Researcher: The target is the XisI protein from Cyanophyceae: MDRLEQYRSTLETVLNEHAQLAAQVRAEHPNAPDTPAETIAICDPKTDNYLLITTGWTSKQRIHSILAHFRIINASICIEWNGIENLIEDLIDRGIPATAFLQATAQHPPRSTALQ

The starting binder is a nanobody: QVQLVESGGGLVQAGGSLRLSCAVSGRTISIFNTGWFRQAPGKEREFVAGIRSVGGSTYVADSAKGRFTISRDNAKNSVYLQMDSLKPEDTALYYCAAGGVDDADLIDDPEDYYYWGQGTQVTVSS

A model of the two together, with the target as the first chain:
């Protein structure tokens, strides 16, 4: 399996595992809301965008939230956003080298007025 | 499967400090919203402090702001409540709880927590 196809497959697998975990934990809740939110993985290898989102309703209000977003750019995995503490470690444990990951600002140098 | 065990409660004089610990087993603590609730005799269970799973933001109830601090240690799979400047009104049974694994749950609603400890008693004497 070539390196980019390994990255795509691993991202899809790990994000779907987190979505399944969220569904499993929620199914254990004895008083689940009538219209519960769901956490879903959206993985598009055509654009190399890999997202985990929560959408629907909390117990009291509408929610639409991005939990994690990765892109593959120039053979690297760009971290657009990650709110899941162990997610990068899980990806590395599945064989993605730590050096494959870049923060979003590393792909596009900041404008001259930006403070790092 | 998921189990929470609180410790660190006890008797303390007003103005004193205690640190509560909650050891979690069965799953990695960082996947959950985690929180502390308390219940005094004859009162409803109330939110004290919490840490969201996504983003890791901490929240502290108004009655405890500036006095209590919640923290998480992923290597020990534990959550802590540091309680400073204790008052007699803080006397209660303190529960550790773990709940939602995404943004769909409220941090301060006990109905959004799925796993509960047995509680540890905190008693603050005047």
């Amino acid at each position: 399996m070539d390196r980019l196809e390994q990255y795509r497959s691993t991202l899809e697998t790990v994000l779907n595992e987190h979505a399944q975990l969220a569904a499993q934990v929620r199914a254990e809740h004895p008083n689940a809301p009538d219209t519960p939110a769901e956490t879903i993985a959206i993985c598009d290898p055509k654009t190399d965008n890999y997202l985990l989102i929560t959408t629907g309703w909390t117990s009291k209000q509408r929610i639409h939230s991005i939990l994690a977003h990765f892109r593959i750019i120039n053979a690297s995995i760009c971290i657009e956003w990650n709110g899941i503490e162990n997610l990068i470690e899980d990806l590395i444990d599945r064989g993605i080298p730590a050096t494959a990951f870049l923060q979003a600002t590393a792909q596009h140098p900041p404008r001259s007025t930006a403070l790092q | 499967q998921v189990q929470l065990v609180e410790s660190g409660g006890g008797l303390v004089q007003a103005g004193g400090s205690l640190r509560l610990s909650c050891a979690v087993s069965g799953r990695t603590i960082s996947i959950f919203n985690t929180g502390w609730f308390r219940q005094a005799p004859g009162k409803e269970r109330e939110f004290v402090a919490g840490i969201r799973s996504v983003g890791g933001s901490t929240y502290v109830a108004d009655s405890a702001k500036g006095r209590f601090t919640i923290s998480r240690d992923n290597a020990k799979n534990s959550v802590y409540l540091q309680m400073d400047s204790l008052k007699p009104e803080d006397t209660a049974l303190y529960y550790c709880a773990a709940g939602g694994v995404d943004d769909a749950d409220l941090i301060d609603d006990p109905e959004d927590y799925y796993y509960w400890g047995q509680g540890t008693q905190v008693t603050v004497s005047s």

Where does it sit?

Modeller: Numbering runs sequentially along each chain, without an antibody scheme. CDR1 and CDR3 meet the target's helical stretch from Leu21 to Glu28, CDR2 touches target Leu67 and Gly83, and the framework reaches target Glu85. All structures and effects here come from comparing computed models, and none is measured.

Researcher: What does Y114W do in CDR3?

Modeller: Binder Tyr114 rests against target Val25 and His29. With tryptophan, predicted affinity decreases sharply, and no reliable pose emerges. The larger ring may not fit there.

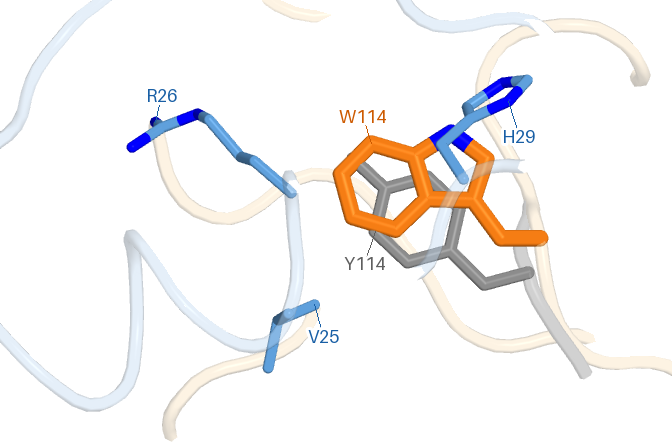
Y114W near target Val25, Arg26 and His29, with the old side chain gray, the new one orange and target residues blue. Throughout, dashed lines are the polar contacts of just the one model drawn; the text goes by what most predictions agree on, which may be fewer bonds.

Researcher: And V101F, in the same loop?

Modeller: The valine contacts target Ala22 and Val25. The predicted effect is negative. Phenylalanine keeps both and adds target Leu21, so contacts alone don't explain the loss; the helix may prefer a compact partner.

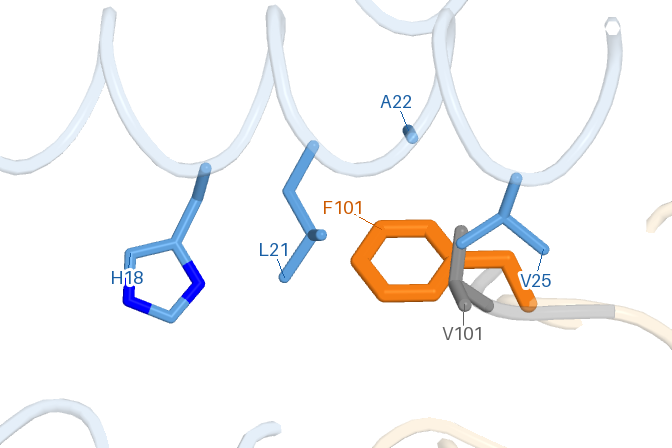
V101F beside target Leu21, Ala22 and Val25.

Researcher: What about A104Y+Y114W?

Modeller: CDR3's Ala104 grazes target Arg26, Ala37, Thr54 and Thr58, while Tyr114 meets target Val25 and His29. Predicted affinity decreases greatly, with no dependable pose. Y114W does that alone, so the role of A104Y is unclear.

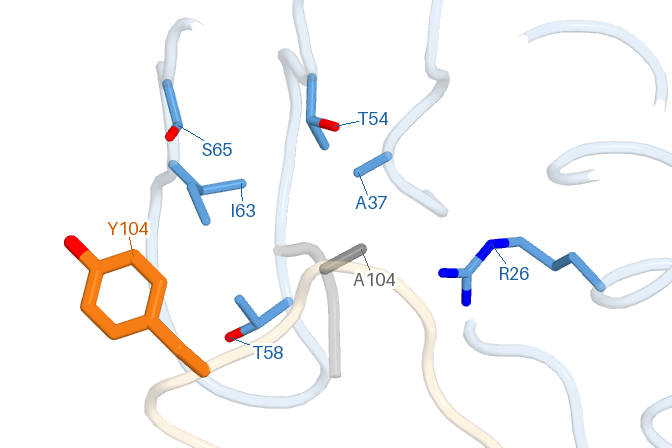
A104Y overlaid on the earlier pose, near target Arg26, Thr54 and Thr58.

Researcher: How does D112Y fare?

Modeller: This CDR3 aspartate only brushes target Ser59. Predicted affinity increases, and the mutant becomes the baseline. Tyrosine lies against target Pro33, Asp34 and Thr58, while binder Tyr114 gains contact with target Ala32 and a hydrogen bond to target Asp34. The ring probably bridges loops that aspartate cannot reach.

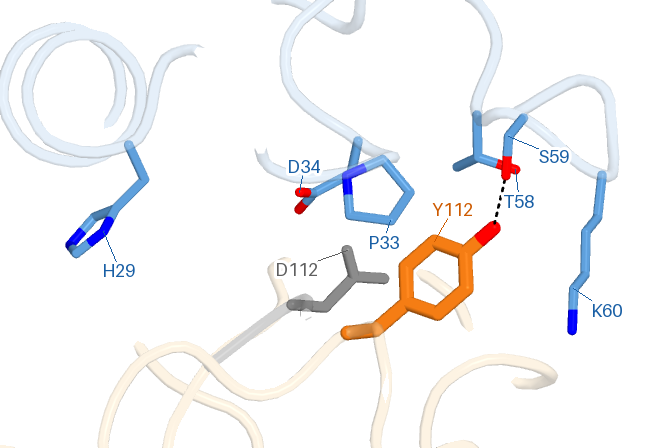
D112Y with target Pro33, Asp34, Thr58 and Ser59.

Researcher: What happens with G55F in CDR2?

Modeller: The glycine's backbone hydrogen-bonds to that of target Gly83. The predicted effect is strongly negative, and the binder's placement becomes uncertain. Such a close approach may leave no room for a ring.

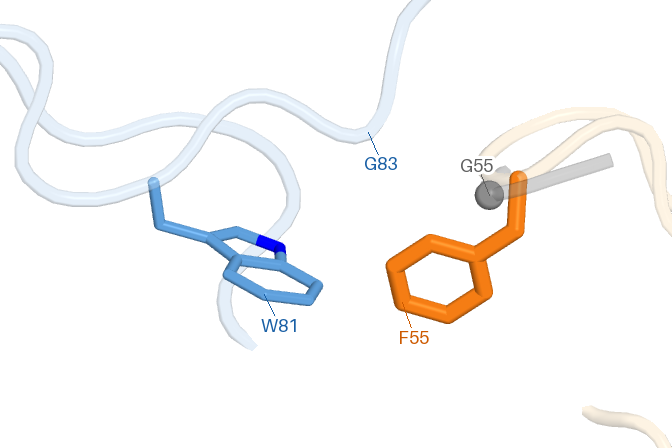
G55F beside target Trp81 and Gly83.

Researcher: And D102G+Y115L in CDR3?

Modeller: In this baseline, Asp102 hydrogen-bonds to target Thr54 and touches target Leu67; Tyr115 packs against and hydrogen-bonds to target His29. Predicted affinity decreases steeply, leaving no trustworthy pose. Losing either set of interactions could be responsible.

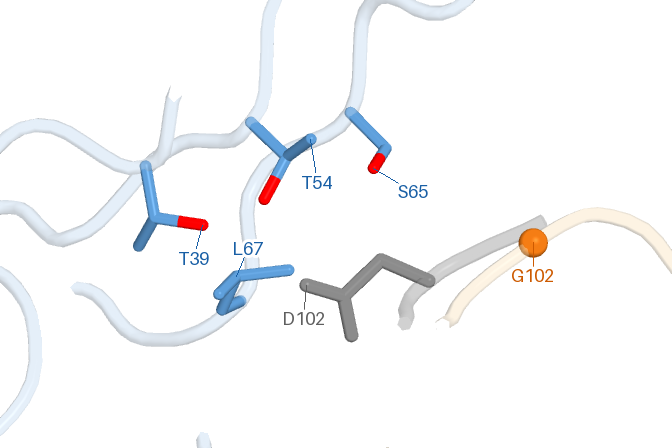
D102G overlaid on the earlier pose, near target Thr39, Thr54 and Leu67.

Researcher: What does D103N change?

Modeller: CDR3's Asp103 now scarcely reaches target Ile63. The predicted effect is positive, and the mutation is kept. Asparagine settles against that isoleucine, perhaps because a neutral amide is easier to bury beside hydrocarbon than a charge is.

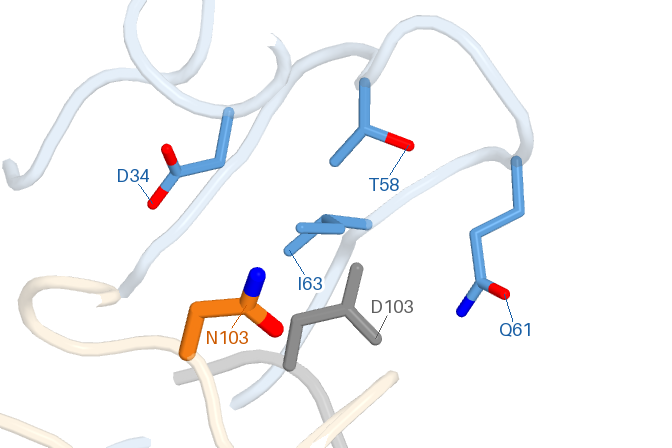
D103N near target Gln61 and Ile63.

Researcher: What about S30A in CDR1?

Modeller: The serine hydrogen-bonds to target Asn86. Predicted affinity is essentially unchanged, so the baseline stays. Alanine only skims that asparagine, and binder Asp102 loses its packing against target Thr39. The serine's bond seems to contribute little.

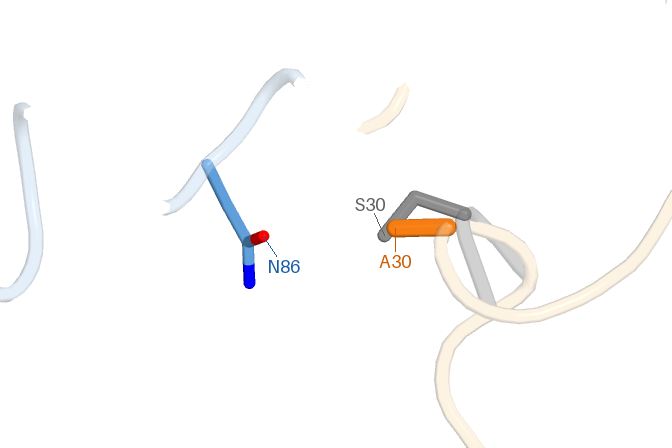
S30A beside target Asn86.

Researcher: And S30R+D105P?

Modeller: Ser30 has that same bond, while CDR3's Asp105 contacts and hydrogen-bonds to target Gln61. Predicted affinity increases, and both mutations enter the baseline. Arg30 lies along target Ile84, hydrogen-bonds to the target Glu85 backbone and forms a salt bridge with target Asp90. Pro105 nestles against target Thr58, Gln61 and Ile63.

Elsewhere, binder Ile31 gains target Val25, and binder Val101 and Ala104 engage target Asp34, though binder Leu106 leaves target Gln61. Arginine's reach and proline's rigidity may both help, but their shares cannot be separated.

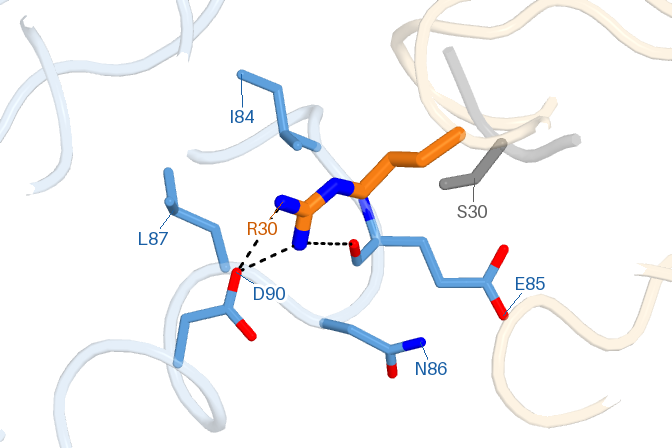
S30R with target Ile84, Glu85, Asn86 and Asp90.

Researcher: How does Y114R compare?

Modeller: Tyr114 now touches target Val25, His29, Ala32 and Asp34, hydrogen-bonding to the aspartate. A large decrease in predicted affinity follows, with no credible pose. Despite the nearby acid, a flexible positive side chain apparently cannot replace the ring.

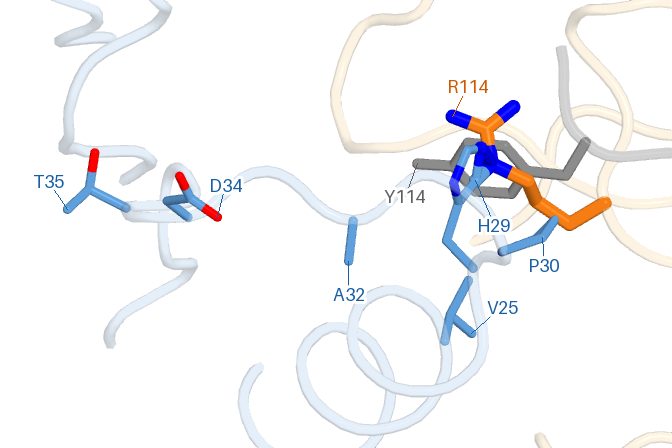
Y114R near target Val25, His29, Ala32 and Asp34.

Researcher: What about R27F+Y112F?

Modeller: CDR1's Arg27 touches target Val25 and forms a salt bridge with target Glu28. Tyr112 covers target Pro33, Asp34 and Thr58, hydrogen-bonding to the threonine. The predicted effect is strongly negative. Phe27 meets target Leu21 and Val25, and Phe112 keeps its packing and adds target Lys60, but both polar links vanish. Binder Ile31 and Pro105 also lose some packing. The polar links probably matter, though neither is isolated.

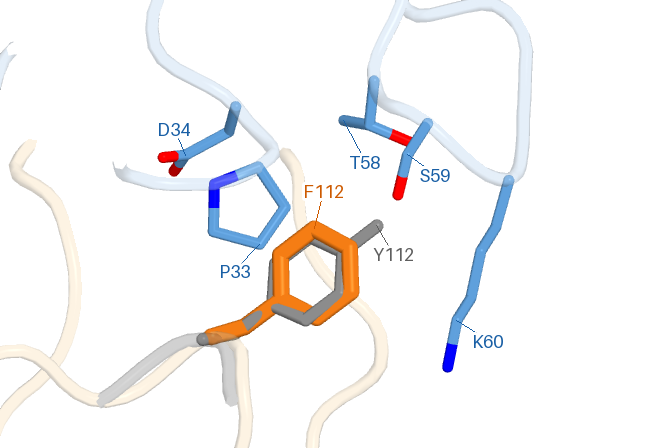
Y112F with target Pro33, Asp34, Thr58 and Lys60.

Researcher: And A104P?

Modeller: Ala104 now sits against target Asp34. Predicted affinity decreases sharply, and the pose is unresolved. A proline directly before binder Pro105 may force an unsuitable loop shape.

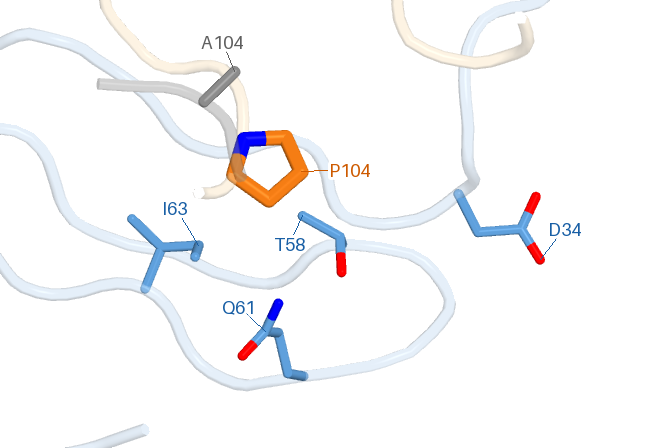
A104P near target Asp34, Thr58 and Ile63.

Researcher: What does G100M+Y114F do?

Modeller: CDR3's Gly100 grazes target Asp34, the hydrogen-bond partner of Tyr114. Here the predicted effect is negative. Methionine adds no real contact; phenylalanine retains target Val25, His29 and Ala32 but loses the aspartate. Binder Arg30 and Ala104 also lose packing. The missing hydroxyl is a plausible cause, although methionine may contribute.

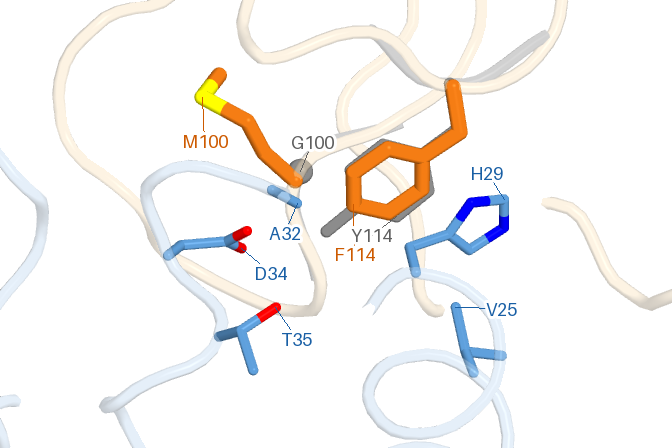
G100M+Y114F with target Val25, His29, Ala32 and Asp34.

Researcher: And Y114S alone?

Modeller: The tyrosine spans target Val25, His29, Ala32 and Asp34. With serine, predicted affinity decreases greatly and no convincing pose remains. A hydroxyl seems insufficient without the ring's reach and surface.

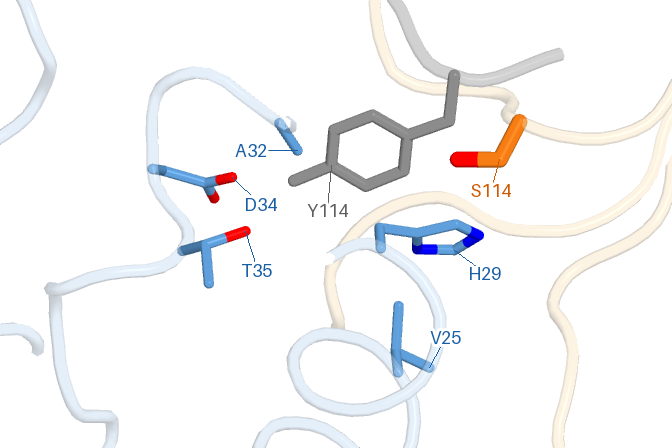
Y114S near target Val25, His29 and Asp34.

Researcher: What happens with Y112D, restoring the starting residue?

Modeller: Tyr112 contacts target Pro33 and Asp34 and hydrogen-bonds to target Thr58. Predicted affinity decreases. Aspartate forms a salt bridge with target Lys60, and binder Arg30 loses target Ile84. The charge pair apparently cannot repay the lost tyrosine contacts.

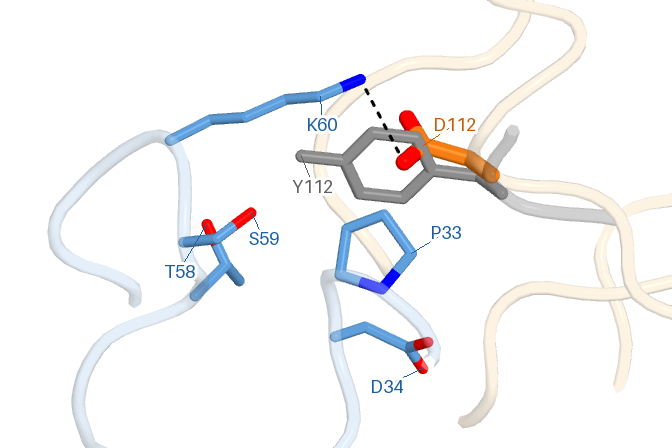
Y112D with target Pro33, Thr58 and Lys60.

Researcher: How about P105G+Y114V?

Modeller: Pro105 meets target Thr58, Gln61 and Ile63; Tyr114 occupies its site between target Val25 and Asp34. The predicted effect is heavily negative, without a reliable pose. A looser loop, the missing ring or both could explain it.

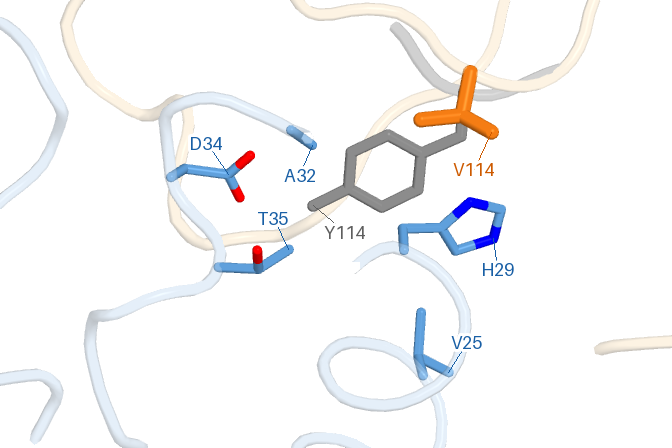
Y114V overlaid on the earlier pose, near target Val25, His29 and Asp34.

Researcher: And F32Q+D102S?

Modeller: CDR1's Phe32 touches target Val25. Asp102 now hydrogen-bonds to target His18 and Thr39, makes a backbone hydrogen bond with target Thr54 and contacts target Leu67. Predicted affinity decreases steeply. Gln32 still meets the valine, but Ser102 switches to target Asp34 and Ile63, and other contacts rearrange. Losing the aspartate's network is a likely cause, though F32Q cannot be excluded.

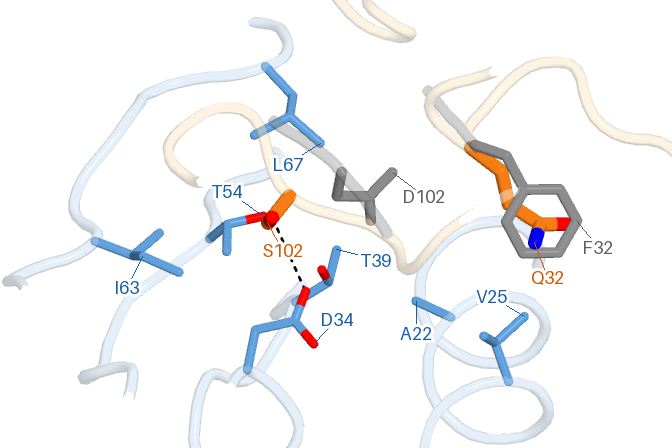
F32Q+D102S with target Val25, Asp34, Thr39 and Ile63.

Researcher: What about V54L+Y114H?

Modeller: CDR2's Val54 rests on target Leu67 and Gly83, and Tyr114 on target Val25, His29, Ala32 and Asp34. The pair has a negative predicted effect. Leucine preserves valine's contacts, whereas histidine keeps only target His29. That shrunken footprint probably outweighs new packing by binder Arg27 and Ile31, though leucine's own effect is unknown.

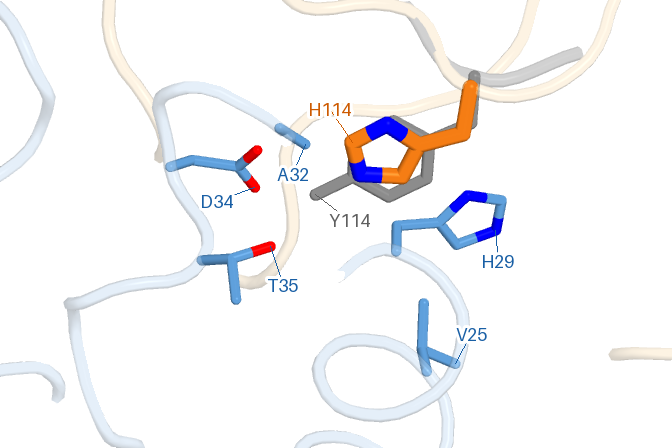
Y114H near target Val25, His29, Ala32 and Asp34.

Researcher: Which design is best overall?

Modeller: The one carrying S30R+D103N+D105P+D112Y, with a confidently modelled interface and predicted affinity far above the start: QVQLVESGGGLVQAGGSLRLSCAVSGRTIRIFNTGWFRQAPGKEREFVAGIRSVGGSTYVADSAKGRFTISRDNAKNSVYLQMDSLKPEDTALYYCAAGGVDNAPLIDDPEYYYYWGQGTQVTVSS

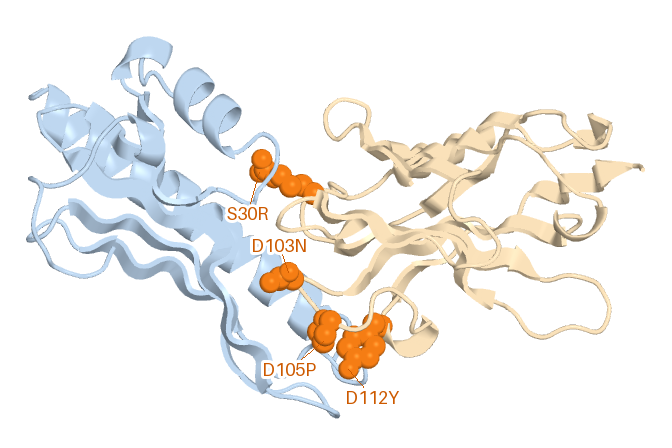
The final complex, with the target pale blue, the binder pale orange and side chains differing from the start as orange spheres.

Researcher: What does this target want from a binder?

Modeller: The predictions favor tyrosines at binder positions 112 and 114, combining ring packing with hydrogen bonds around target Asp34 and Thr58. They also favor compact Val101 against the helix, neutral Asn103, Ala104 over proline, and Gly55 beside target Gly83.

With less certainty, because the mutations come in pairs, they favor binder Arg27 and Arg30 facing target Glu28 and Asp90, binder Asp102 bonding to target His18 and Thr39, and binder Pro105 against target Ile63.

They argue against bulky rings at 55 or 101 and against replacing Tyr114, since every mutant lacking it has lower predicted affinity.